Sequence changes in a minibinder against a CBF/NF-Y histone-like domain

The target is a eumetazoan transcription factor CBF/NF-Y/archaeal histone domain-containing protein.

Target sequence: MAGNEEVLDEEKQLNENANASIRLTKLPQTRVRNIIKLDHDVTLASSEAVYLITKTTELFVEYFTKEAHKRTVEYKRKTLQRKDLDDAIKTTDHFAFLEDIPLD

Starting minibinder sequence: MSKEERKERALERLRRAKAAIEERLERIPEGSGSEAERRRRSELEEARLLVERLEAFVESSDPEAFAGFMKVVVSLLKEDYDLLVELAES

Folding the sequences together gives this model.
């Protein structure tokens, strides 16, 4: 399994495109690919799949953190805490697809 | 649980959430209403858009791509707080 060299070439190209053209994504696609690589259960995804995962993650995170931040403001805190994330997941039906994930 | 089963379970949950949102939207008239009702409707419409986009992604993804997405989401929620806050503030 030679592995990493082919991945690096495509990730470099994707990162350069994102940086050169007014940030196609805020979340670096290289970081997305690296997170996926940490879990050997997942075969390394194509450049197109990584892009779609990245954009979908941005959409979700922007919505999710906005909802969780409402709880932070309710408790008069300045900092989003893990419990705000946990509370949002437990109380919001459209986040139920996350319920099988242990956040500890 | 297999990657295929995890994908199907997530899709089922997203579809249930979409149906619940749509049912709630039917109870709020499109026309006139209090500012509180208009805001609640707008929030439900944003939630519906999110769920529809997630459902489309999950339906079109093979189980491997879905597993990758979930790993990224879990990583951000558990470990990469600085990046998560940066994305939220944009």
């Amino acid at each position: 399994m030679a592995g990493n060299e082919e991945v690096l070439d495509e990730e470099k190209q994707l990162n350069e495109n994102a940086n050169a053209s007014i940030r196609l994504t805020k979340l670096p696609q290289t970081r997305v690919r690296n997170i996926i690589k940490l879990d050997h259960d997942v075969t390394l995804a194509s450049s197109e799949a990584v892009y779609l995962i990245t954009k979908t993650t941005e959409l979700f995170v922007e919505y999710f953190t906005k909802e969780a931040h409402k709880r932070t403001v309710e408790y008069k805190r300045k900092t989003l805490q893990r419990k705000d994330l946990d509370d949002a997941i437990k109380t919001t039906d459209h986040f139920a697809f996350l319920e099988d994930i242990p956040l500890d | 649980m297999s990657k295929e089963e995890r994908k199907e379970r997530a899709l089922e949950r997203l579809r249930r959430a979409k149906a619940a949102i749509e049912e709630r939207l039917e109870r709020i008239p499109e026309g006139s209403g209090s500012e509180a009702e208009r805001r609640r409707r707008s929030e439900l419409e944003e939630a519906r858009l999110l769920v529809e986009r997630l459902e489309a992604f999950v339906e079109s993804s093979d189980p491997e791509a879905f597993a990758g997405f979930m790993k990224v989401v879990v990583s951000l929620l558990k470990e990469d707080y600085d990046l998560l806050v940066e994305l939220a503030e944009s």

All structures and mutation effects here are inferred from a structure prediction model's assessment of the interface, not measured.

The first variant is A10E, in binder helix 1, where the alanine only grazes target F97. Predicted binding is reduced, so the starting design remains the parent. The glutamate reaches F97 while binder L14 loses it, suggesting that a longer side chain here displaces a useful neighbor.

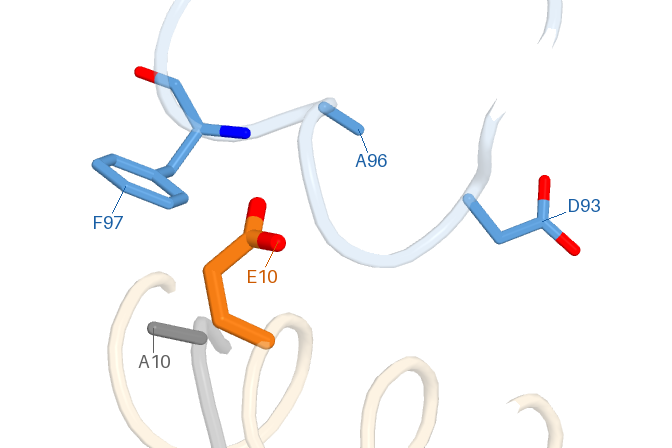
A10E beside target D93, A96 and F97, with the old side chain gray, the new one orange and target residues blue. Throughout, dashed lines are the polar contacts of just the one model drawn; only those that persist from model to model count as bonds in the text.

M70L alters a helix 3 methionine lying against target F97, L98 and I101. This variant is superior by the score and becomes the parent. Leucine keeps F97 and I101 but gives up L98, and new contacts appear elsewhere, including binder V74 with target L103. The less flexible side chain may seat the helix better on this hydrophobic patch.

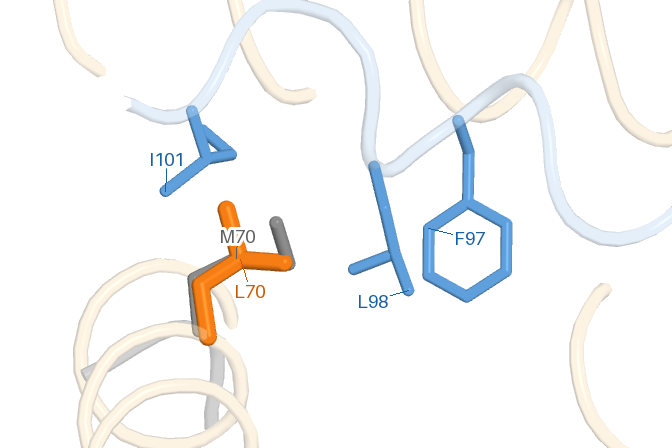
M70L with target F97, L98 and I101.

In helix 2, V51F replaces a valine resting on target H94. The mutation is predicted to destabilize the complex greatly. The ring touches both H94 and target Y63, but binder A47 trades H94 for Y63, and binder E64 loses its hydrogen bond to the backbone of target T43. The added bulk probably shifts the binder.

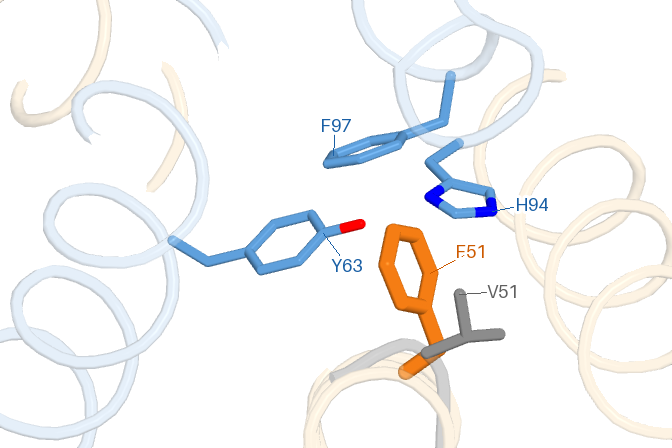
V51F among target Y63, H94 and F97.

L84F enlarges a helix 4 leucine that contacts target V61. By the model, this variant is less likely to bind. Phenylalanine adds target F64, T65 and L85, yet binder L54 and L70 lose target F60 and F97, respectively. The local gain seems to cost packing at the center.

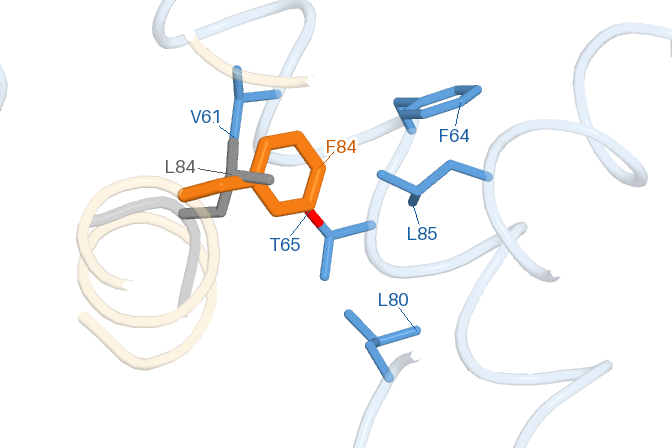
L84F with target V61, F64, T65, L80 and L85.

F69L removes a helix 3 ring that sits against target I53, T56 and T57. Predicted binding is sharply reduced. The model cannot place the binder reliably, so no new contacts can be read; presumably leucine fills this site too poorly to anchor the helix.

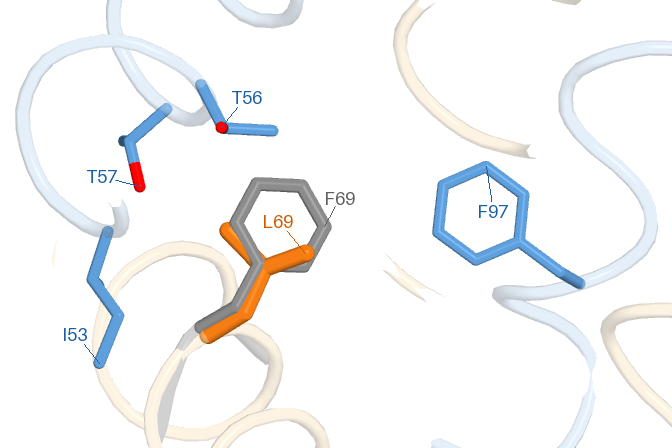
F69L near target I53, T56, T57 and F97.

R9K exchanges a helix 1 arginine that forms a salt bridge with target D100. The mutation is predicted to be harmless but brings no gain and is not kept. Lysine makes the same bridge, so either positive side chain appears to serve.

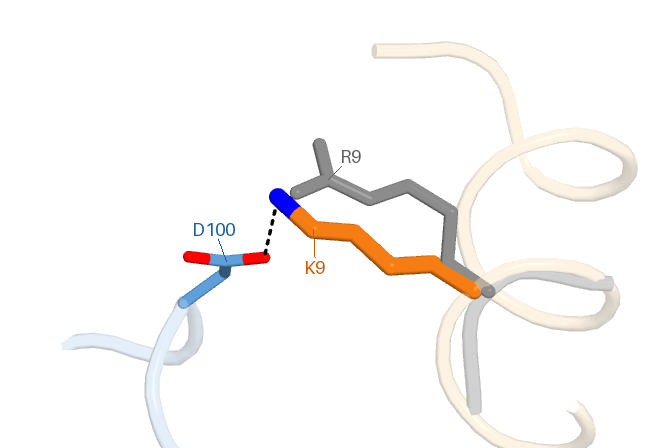
R9K opposite target D100.

L50M/D82E changes a helix 2 leucine touching target L59, F60 and Y63, and a helix 4 aspartate with no consistent target partner. Predicted binding is improved, and both mutations pass into the parent. Methionine meets the same residues as leucine, and E82 still lacks a stable contact. Methionine may conform better to the aromatic surface, but the contacts do not explain the gain, and neither mutation is tested alone.

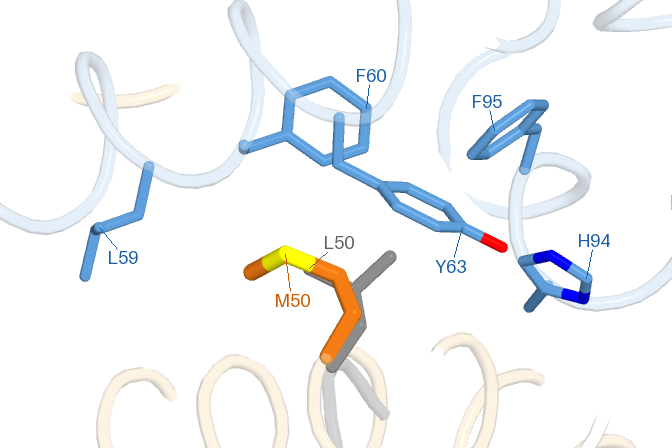
L50M with target L59, F60, Y63, H94 and F95.

R6Y/F57D replaces a helix 1 arginine that brushes target D100 and I101, and a helix 2 phenylalanine covering target L52, I53 and T56. The pair is far inferior by the score. Y6 meets target P102, while D57 keeps L52, hydrogen bonds to T56 and loses I53. Putting a carboxylate on a largely nonpolar patch is a plausible cost, though R6Y may contribute.

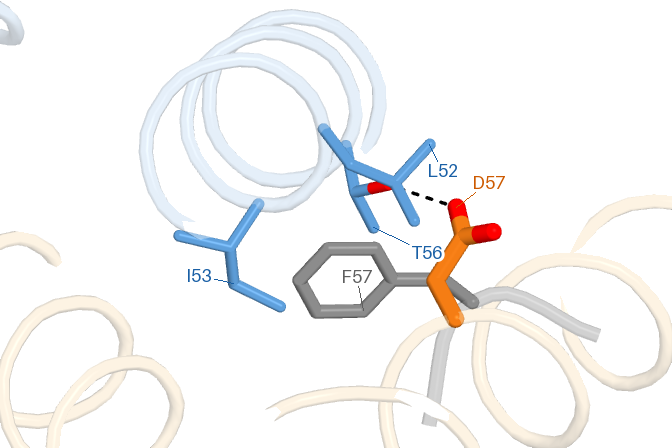
F57D beside target L52, I53 and T56.

F69E puts an acid in place of the ring that, in this parent, contacts target I53, T56, T57 and F97. The model finds it much less likely to bind and gives no dependable arrangement of the complex. Since leucine also fares badly, the site seems to need the ring's size and shape as well as its hydrophobicity.

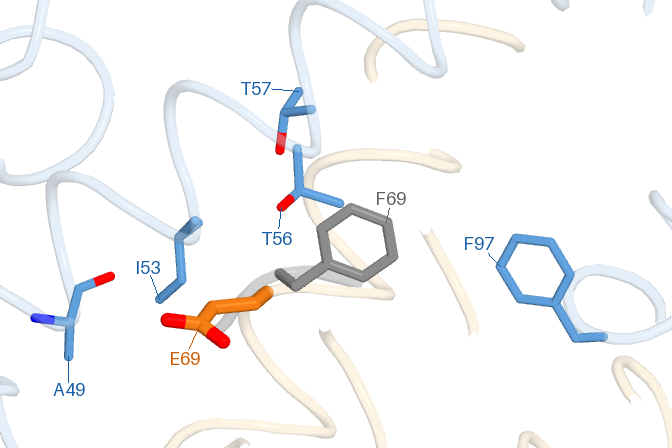
F69E overlaid on the parent's pose, with target A49, I53, T56, T57 and F97.

E46S shortens a helix 2 glutamate that leans on target Y63, close to the like charge of target E67. Predicted binding is essentially unchanged, and the parent keeps its glutamate. Serine hardly reaches Y63, so lost packing may offset any relief from repulsion.

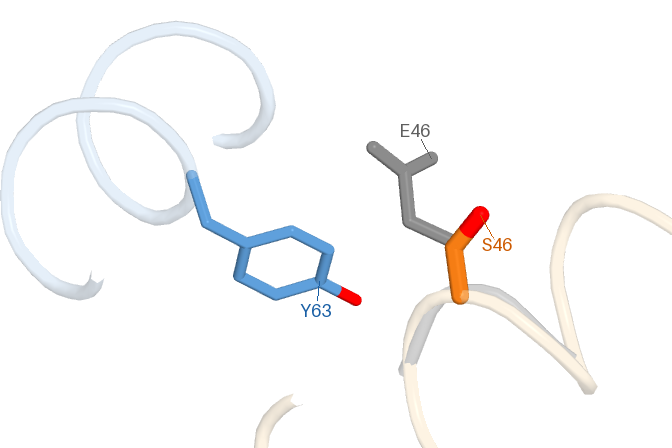
E46S next to target Y63.

D80F/A88E changes a loop aspartate salt-bridged to target R31 and a helix 4 alanine against target T65. Together they are predicted to be very harmful. F80 lies against target T65, L80 and L85, and E88 against target Q81, while binder L84 and L87 lose target V61 and K26. Helix 4 appears to be repositioned, though either mutation could be responsible.

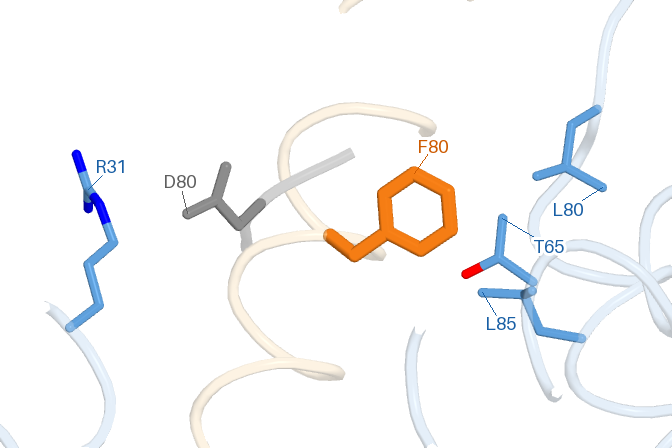
D80F with target R31, T65, L80 and L85.

L54W/A65M enlarges a helix 2 leucine contacting target F60 and F97, and a helix 3 alanine just within reach of target I53. This variant is inferior by the score. Tryptophan adds target Y63, H94 and F95, and methionine meets target A49, L52 and I53. However, binder M50, F69 and L70 lose target F60, T57 and F97, respectively, suggesting that one or both larger residues crowd the existing core.

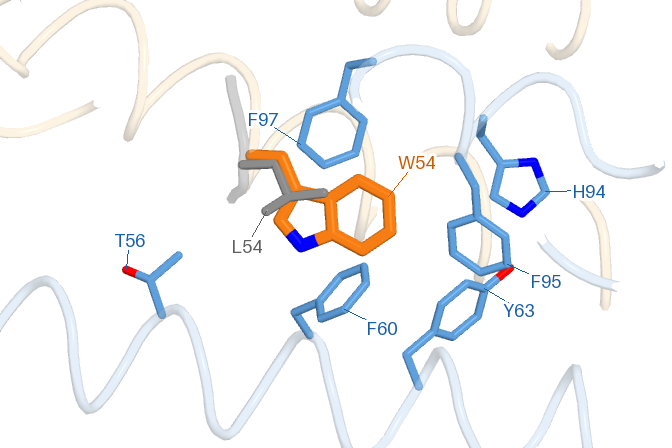
L54W among target T56, F60, Y63, H94, F95 and F97.

L54E replaces that same leucine, beside target F60 and F97, with a charge. It is predicted to destabilize the complex. Glutamate retains only F60, and binder M50 shifts from target L59 toward H94 and F95. This aromatic environment probably compensates poorly for stripping water from a carboxylate.

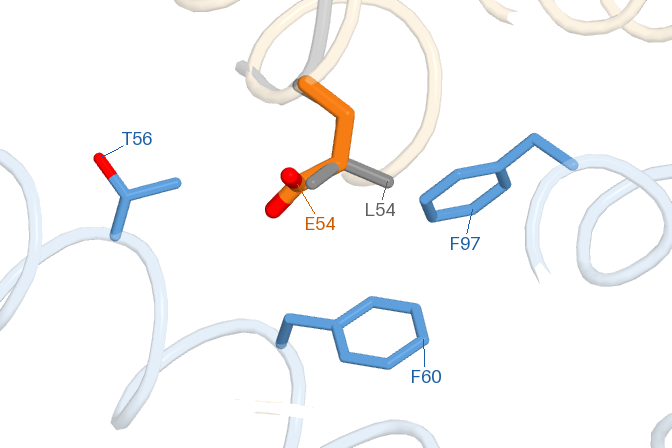
L54E with target T56, F60 and F97.

A10L places a larger hydrophobic residue where the helix 1 alanine skims target F97. Predicted binding is greatly reduced. Leucine engages F97, but binder L14 loses it, as with A10E, and binder R9 and R13 lose their links to target D100 and the A96 backbone, respectively. With both a charged and a nonpolar replacement disfavored, size is the likely problem.

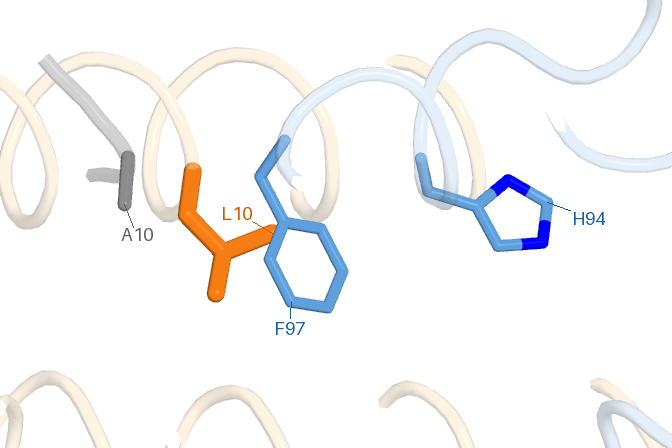
A10L near target H94 and F97.

A47L lengthens a helix 2 alanine tucked against target H94. The mutation is predicted to be strongly harmful. Leucine contacts target Y63 instead, while binder R13 loses its bonds to target A96 and D100, and binder A17 leaves target D93. The bulk may lever helix 1 away from the target.

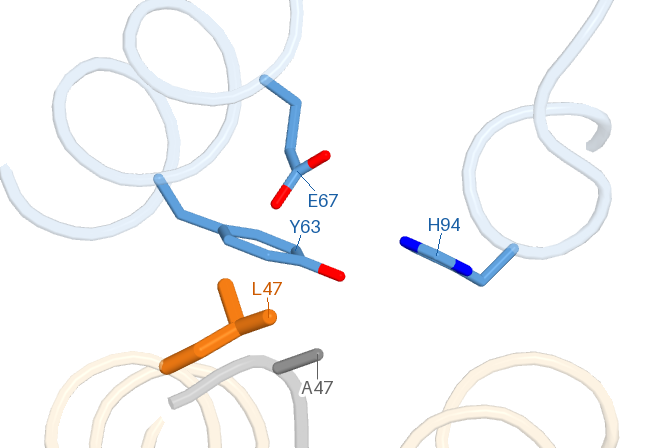
A47L beside target Y63, E67 and H94.

L83V trims a helix 4 leucine in glancing contact with target L27. By the model, this variant is more likely to bind, and it is kept. Valine only brushes target R31, and distant binder K3 loses its packing against target D41, so the contacts offer no clear explanation.

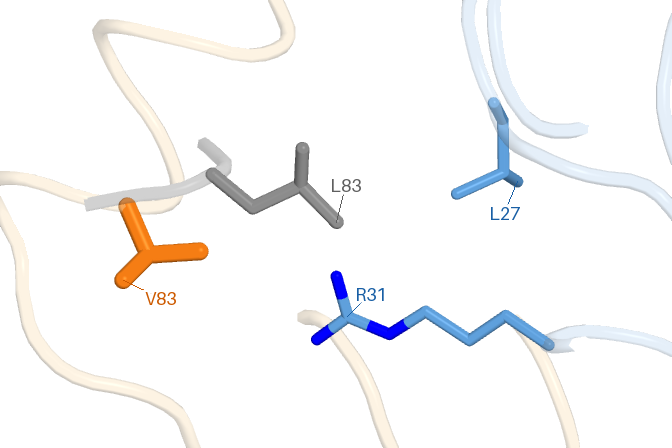
L83V with target L27 and R31.

The best design is therefore L50M/M70L/D82E/L83V, far superior to the start by the score and with a confidently predicted interface.

Final sequence: MSKEERKERALERLRRAKAAIEERLERIPEGSGSEAERRRRSELEEARLMVERLEAFVESSDPEAFAGFLKVVVSLLKEDYEVLVELAES

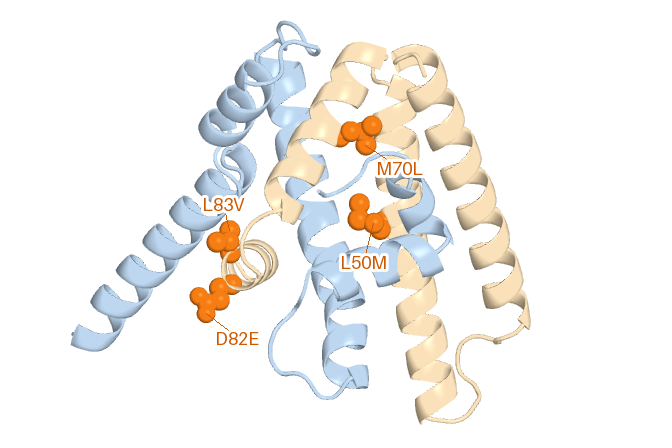
The final complex, with the target pale blue, the binder pale orange and side chains that differ from the start as orange spheres.

Against this target, the predictions favor a closely fitted hydrophobic face on binder helices 2 and 3. They favor phenylalanine at 69 against target I53, T56 and T57, and leucines at 54 and 70 against target F60, F97 and I101. Phenylalanine at 57 and methionine at 50 also look suitable, although that evidence comes from paired mutations. Near target H94 and F97, small binder residues are preferred: alanine at 10 and 47 and valine at 51. At the edges, either arginine or lysine at binder position 9 pairs with target D100, position 46 tolerates serine, and valine is preferred to leucine at 83.

The predictions argue against acids in the hydrophobic face, a smaller side chain at 69, and extra bulk at 10, 47, 51 or 84. Larger residues often gain contacts of their own while other parts of the binder lose theirs, and every predicted improvement here comes from conservative substitutions.